Interviewer: The target is a DUF951 domain-containing protein from Erysipelotrichales: MMKMRIQVIEPQNIKECGICKAKDEWIKDVNVRGIKGIYCLKCDTLTMFNKMPSKYVYQAFKEETEKIRNTYLVKQNDKIK

The starting binder is an antibody Fv, numbered sequentially along each chain: VH: QVQLQESGPGLVKPSETLSLTCTVSGFSASSYNIHWVRQAPGKGLEWLGVILTSGSADYNTPFTSRLTISVDTSKNQFSLKLSSVTAADTAVYYCARLHDLPFDHWGQGTLVTVSS VL: EIVLTQSPDFQSVTPKEKVTITCRASQSVGNVLHWYQQKPDQSPKLLIKHATTLESGIPSRFSGSGSGTDFTLTINSLEAEDAATYYCQQLFGEPLTFGQGTKLEIK

Structure prediction before any mutation:
Amino acid sequence: MMKMRIQVIEPQNIKECGICKAKDEWIKDVNVRGIKGIYCLKCDTLTMFNKMPSKYVYQAFKEETEKIRNTYLVKQNDKIK
Amino acid sequence: QVQLQESGPGLVKPSETLSLTCTVSGFSASSYNIHWVRQAPGKGLEWLGVILTSGSADYNTPFTSRLTISVDTSKNQFSLKLSSVTAADTAVYYCARLHDLPFDHWGQGTLVTVSS
Amino acid sequence: EIVLTQSPDFQSVTPKEKVTITCRASQSVGNVLHWYQQKPDQSPKLLIKHATTLESGIPSRFSGSGSGTDFTLTINSLEAEDAATYYCQQLFGEPLTFGQGTKLEIK
């Protein structure tokens, strides 16, 4: 189940998960309708900045992160083959 | 083809309950959030509330004590009840489907007049 | 609650002119802002979604721009059928809210 957290200030130069500290290929930029977030593939955490969005915007982010995770899972399956 | 159509009595007496139905076709009532919006004559659009796909409803603050929104998925019908109406509740009432954040389809609207 | 303020409230416009309508949000809504057209005695119709994306079936003379707090709807060569009231609407904050509307008439 995807976790969500709100961080008041967006870090400018370093992208890492605020929970598990994963960096680099684990960290995916997410932009849904001009609202930024960072999604961590390692711990399934979405970090959003500034203000809690409406339930409607949250659902749109959830759908986008599911696409990102599904793409990652497909790529892992292709490596095994 | 996505369609929404409001229906109900056009005239309601003060202090009574306004009751409307939104009948939908071209999609399942269980698959989309359906919102209610009203527009007083010559005025702007006012959001009333929503029934979520979960079956839970959420209401705009001024209406929380008077408004009930519900769904009957077997009939593809949504219902709105607004109790204790006054002349200020005279408006065209719309149902609208939320898709990908905007309201992509609206019903034709139904005028409800609150008068003695 | 996020207040959307449109400008102007009313505008009388000559056909083939460029028309610009603005919507200002009291706080940022990102791109979660939509534009609707409402002709007399009709329901609203979606024109522009997500601030800038033209809805399918809408003429290309309509365009949207902006993000955050300042948004613009542009009609690049007005036609007589464009006489209507235009509303912006945000869904980033709860409750969702509409602008007060901009009425366009043909001279």

How does it sit on the target?

Designer: Every structure and binding outcome here comes from modelling, not measurement. The Fv gathers around target Y56, which lies in a helix and meets VH H35, L98 and L101 and VL L91. Next door, target K55 forms salt bridges with VH D58 and VL E94 and rests against VH L52. Among the target's loop residues, R33 pairs with VH D100, K51 hydrogen-bonds to VL Q27, and S54 bonds to the backbone of CDR-L3.

Interviewer: What do the swaps VL Q27D and L91V do to recognition?

Designer: Predicted recognition improves, so this mutant becomes the parent, the design that later mutants build on and are compared with. In CDR-L1, aspartate turns the hydrogen bond with target K51 into a salt bridge. In CDR-L3, the smaller valine keeps the backbone bond to target S54 and the contact with Y56, which VL L96 now touches too. Either swap could be responsible.

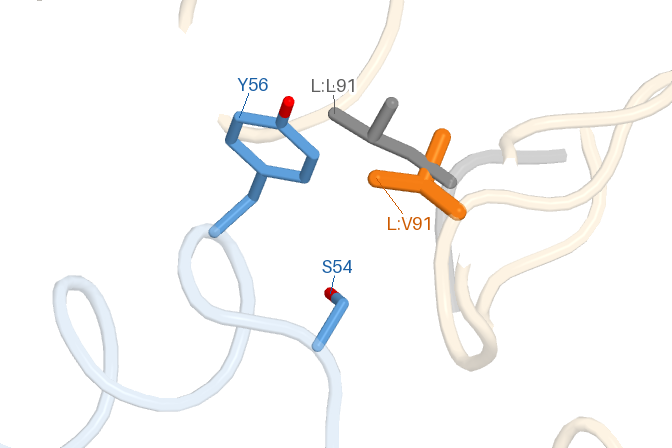
VL L91V beside target S54 and Y56, with the old side chain gray, the new one orange and target residues blue. These views use one predicted model apiece and draw its polar contacts as dashes; a bond that most other predictions lack is treated as absent in the text.

Interviewer: Is the mutant with VH H35W and VL F92D stronger or weaker than the parent?

Designer: Much weaker, by prediction, with no reliable placement on the target. In the parent, VH H35 touches target Y56, and VL F92 lies against target I35, K51 and P53. Tryptophan may crowd the tyrosine, while aspartate would put a charge against a largely nonpolar patch.

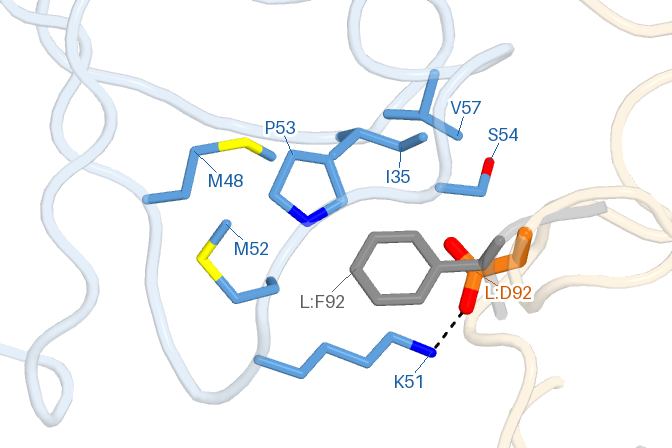
VL F92D with nearby target residues, including I35, K51, P53 and S54.

Interviewer: Should VH L52F with L101Y bind worse than the parent?

Designer: Yes, far worse binding is predicted. VH L52, in CDR-H2, normally meets target K55, and VH L101, in CDR-H3, meets target R33, Y56 and V57. Aromatic rings may not fit where those leucines do, but the modelled complex is too uncertain to show it.

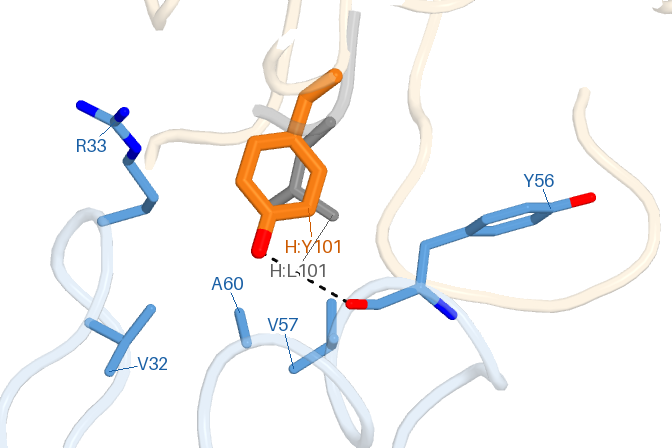
VH L101Y among target V32, R33, Y56, V57 and A60.

Interviewer: Might VL D27Q with G93S bind more poorly?

Designer: Yes, much poorer binding is expected, and no convincing complex emerges. Glutamine gives up the charge that pairs with target K51. VL G93 only grazes target S54, but glycine permits backbone shapes that other residues resist, so serine might distort CDR-L3.

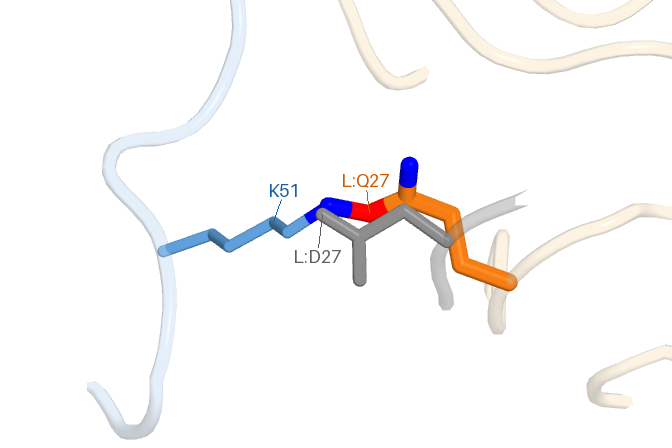
VL D27Q next to target K51.

Interviewer: How do VL G30Y and N31Q affect recognition?

Designer: It improves in the model, and both swaps pass into the parent. VL G30 has no lasting contact, whereas tyrosine reaches target G34, I35 and N50, plausibly adding useful buried surface. VL Q31 makes a backbone hydrogen bond with target R33, though it lacks the asparagine's contact with G34. The gain comes despite VH L101 leaving target R33 and VL V32 leaving target I35.

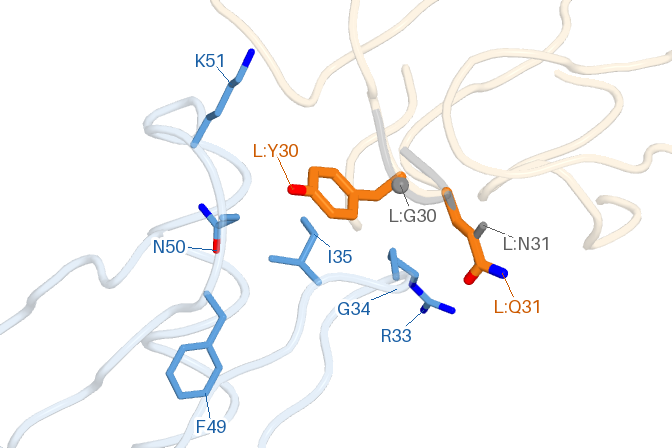
VL G30Y and N31Q with target residues including R33, G34, I35 and N50.

Interviewer: Do VH L52W and VL E94T make a stronger or weaker binder?

Designer: A far weaker one is predicted, with no dependable pose. The parent's VL E94 holds target K55 by both a salt bridge and a hydrogen bond to its backbone. Threonine is shorter and uncharged, so it cannot supply that bridge, and tryptophan may crowd the same lysine.

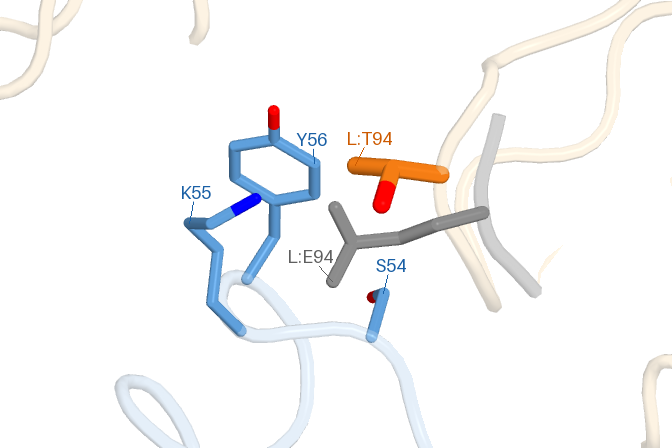
VL E94T laid onto the parent's pose, near target S54, K55 and Y56.

Interviewer: Should we expect VL D27K with Q31W to fall behind the parent?

Designer: Yes, far behind in predicted binding. Lysine would face target K51 with a like charge, and tryptophan brings a bulky ring to where VL Q31 lies close against target R33. Both explanations are inferences, since the mutant's position on the target is unresolved.

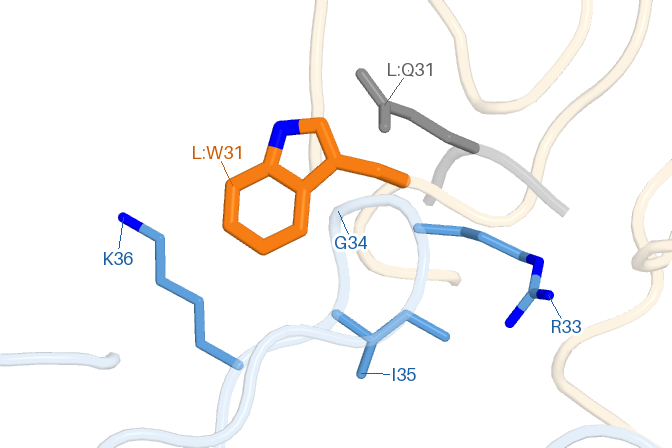
VL Q31W beside target R33, G34, I35 and K36.

Interviewer: Might VL D27Q with Q31E bind more poorly?

Designer: No, it is predicted to bind better, and it becomes the parent. VL E31 keeps the backbone bond and packing with target R33 and adds contact with G34. A negative charge near arginine may help, although no salt bridge appears there. Meanwhile VL Q27 hardly reaches target K51, so the salt bridge to that lysine is dispensable in this setting.

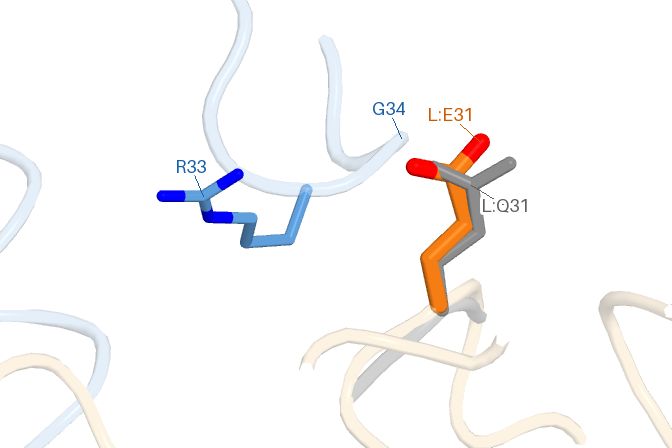
VL Q31E against target R33 and G34.

Interviewer: What happens to recognition with VL F92T and E94D?

Designer: Predicted recognition suffers. Threonine keeps the backbone pairing with target S54 but loses the ring's contacts with I35, N50 and P53. The shorter aspartate still bridges to target K55, yet no longer nestles against it or Y56. VH L101 and VL V32 also let go of target V57. Keeping the main polar links seems insufficient when the packing around them thins.

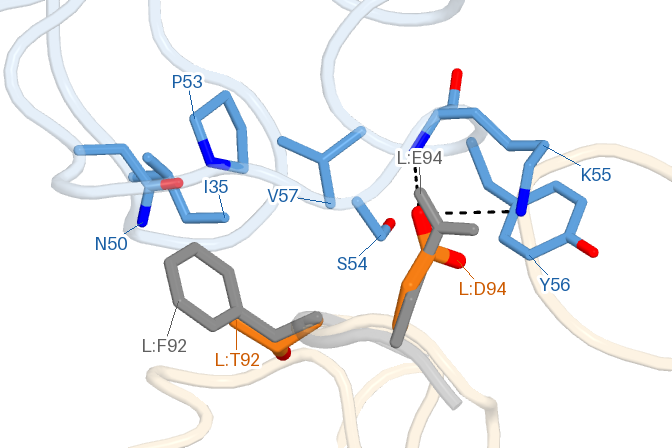
VL F92T and E94D with target I35, N50 and P53 through V57.

Interviewer: Is VH L52W with VL V91Y stronger or weaker?

Designer: Far weaker, according to the prediction, which cannot place it with confidence. The parent's leucine and valine sit against target K55 and Y56 respectively. Large rings may leave too little room for that helix.

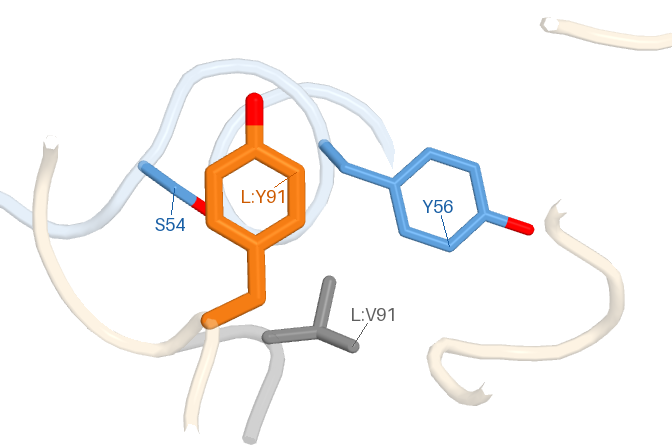
VL V91Y near target S54 and Y56.

Interviewer: Should VH L101I with VL E31Q bind worse than the parent?

Designer: Yes, the computed binding is worse. Isoleucine branches closer to the backbone than leucine, and here it touches target A60 in place of Y56 and V57. VL Q31 keeps its bond to target R33 but gives up the charge and the contact with G34. Either loss could matter.

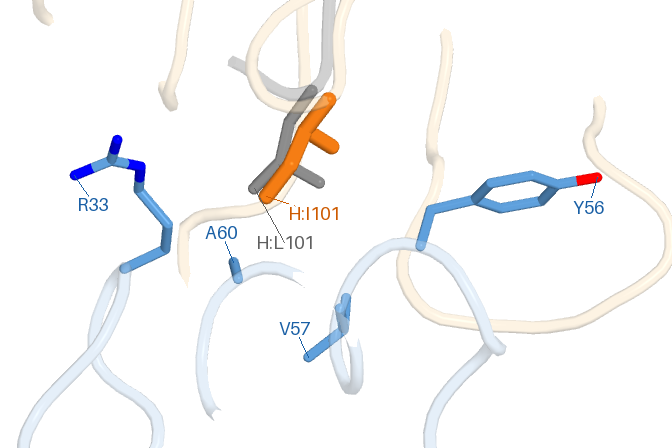
VH L101I among target R33, Y56, V57 and A60.

Interviewer: Could VH L52Y with VL H50E bind more poorly?

Designer: Yes, a large drop is expected, and the model settles on no trustworthy arrangement. VL H50, in CDR-L2, lies against target R33 and hydrogen-bonds to it. Glutamate looks attractive beside arginine but may not replace the ring's fit. Tyrosine also puts an aromatic at VH 52 again, so the cause stays open.

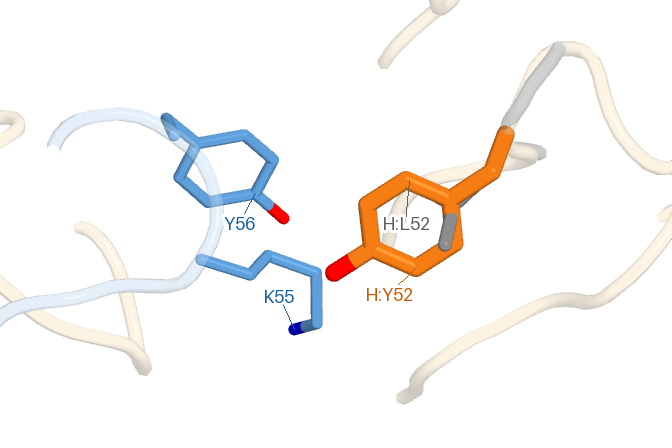
VH L52Y superimposed on the parent's pose, beside target K55 and Y56.

Interviewer: What is the effect of VL H50Q and G93T on recognition?

Designer: It suffers badly in the prediction. Glutamine still touches target R33 but loses the hydrogen bond. Threonine gains a bond to the backbone of target M52, while neighbouring VL E94 loses its packing with target S54 and K55 and its bond to the K55 backbone, bonding to Y56 instead. Replacing the glycine may shift the loop at a cost the new bonds cannot repay.

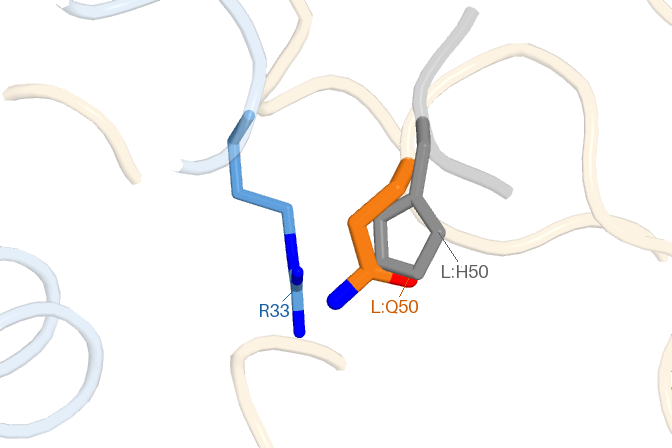
VL H50Q next to target R33.

Interviewer: Is the VH L52D and D58Y mutant stronger or weaker?

Designer: Weaker, as modelled. Tyrosine leans on target K55 but cannot form the salt bridge that VH D58 makes. The new aspartate at VH 52 has no consistent target contact, so moving the acid within CDR-H2 does not restore the pairing.

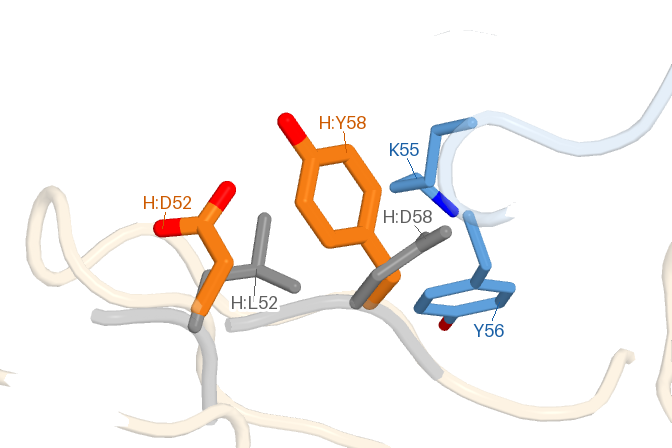
VH D58Y and L52D near target K55 and Y56.

Interviewer: Should VL V32S with V91L rank below the parent?

Designer: Yes, far below in predicted binding. Serine scarcely reaches target V57, which the valine covers, and VL E31 and H50 lose their hydrogen bonds to target R33. Leucine at VL 91 keeps the same partners, target S54 and Y56, so its own contacts don't explain the drop, though its size might contribute.

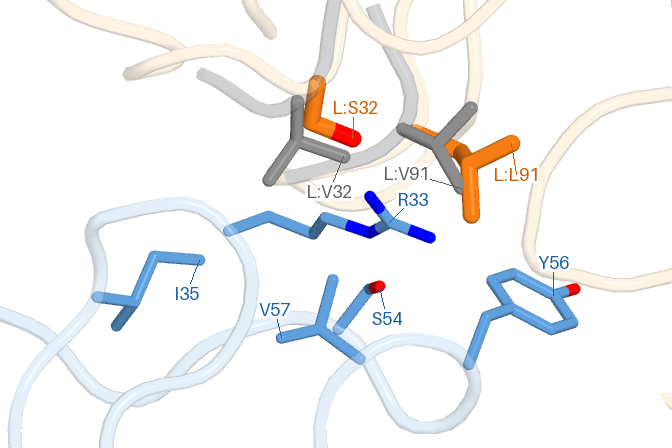
VL V91L and V32S with target R33, I35, S54, Y56 and V57.

Interviewer: Might VH V50L with VL L96M bind more poorly?

Designer: Yes, poorer binding is expected. Leucine makes fuller contact with target Y56 than the valine does, and methionine stays against that ring. VH L52 slips off target K55, while VL Q27 and F92 pick up target K51. These mixed changes give no clear explanation.

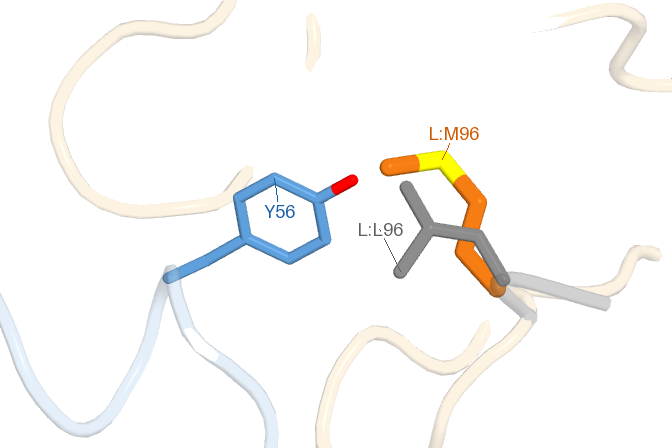
VL L96M against target Y56.

Interviewer: How does recognition respond to VL V91N and F92L?

Designer: It is predicted to fall sharply. Both positions keep a backbone bond to target S54, but polar asparagine loses target Y56, and leucine reaches I35 without covering N50 or P53. That again suggests CDR-L3 needs side-chain packing as well as backbone bonds.

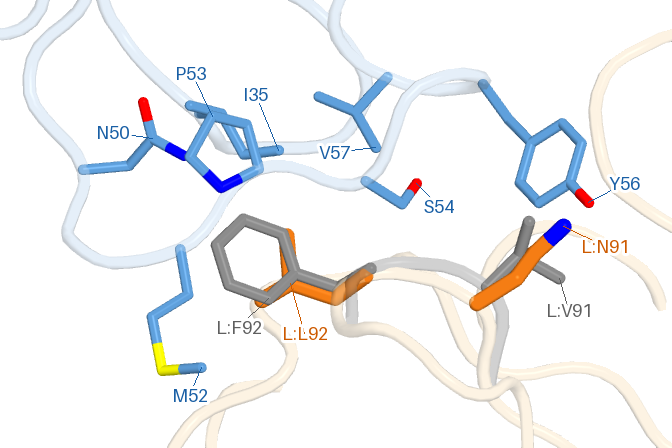
VL F92L and V91N with target residues including I35, N50, P53, S54 and Y56.

Interviewer: Which design ranks best overall?

Designer: The current parent, which differs from the start by VL G30Y, N31E and L91V. It is predicted to bind far better than the start, with a confidently modelled interface. Its sequence is: VH: QVQLQESGPGLVKPSETLSLTCTVSGFSASSYNIHWVRQAPGKGLEWLGVILTSGSADYNTPFTSRLTISVDTSKNQFSLKLSSVTAADTAVYYCARLHDLPFDHWGQGTLVTVSS VL: EIVLTQSPDFQSVTPKEKVTITCRASQSVYEVLHWYQQKPDQSPKLLIKHATTLESGIPSRFSGSGSGTDFTLTINSLEAEDAATYYCQQVFGEPLTFGQGTKLEIK

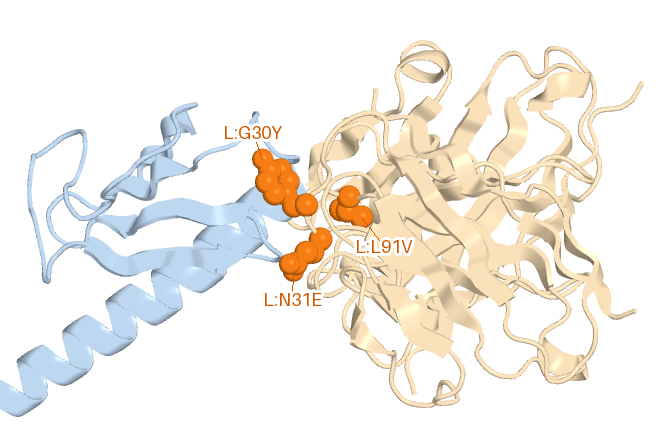
The whole final complex, with the target pale blue, the binder pale orange and side chains that differ from the start as orange spheres.

Interviewer: So what does this target want from a binder?

Designer: The predictions favor a close fit around target Y56 and V57, from VH H35 and the aliphatic side chains of VH L98 and L101 and VL V32, V91 and L96. They favor aromatic rings at VL 30 and 92, over target I35 and the adjoining loops. Target K55 is served by the acids VH D58 and VL E94, and target R33 by VH D100, VL H50 and VL E31. Backbone bonds from CDR-L1 and CDR-L3 hold target R33 and S54, while a salt bridge to K51 appears optional.

Because the swaps come in pairs, blame on any single one is tentative. Still, the predictions argue against large rings at VH 35, 52 and 101 or VL 31 and 91, against replacing VL G93 or H50, against removing the acids beside target K55, and against polar side chains at VL 32, 91 and 92.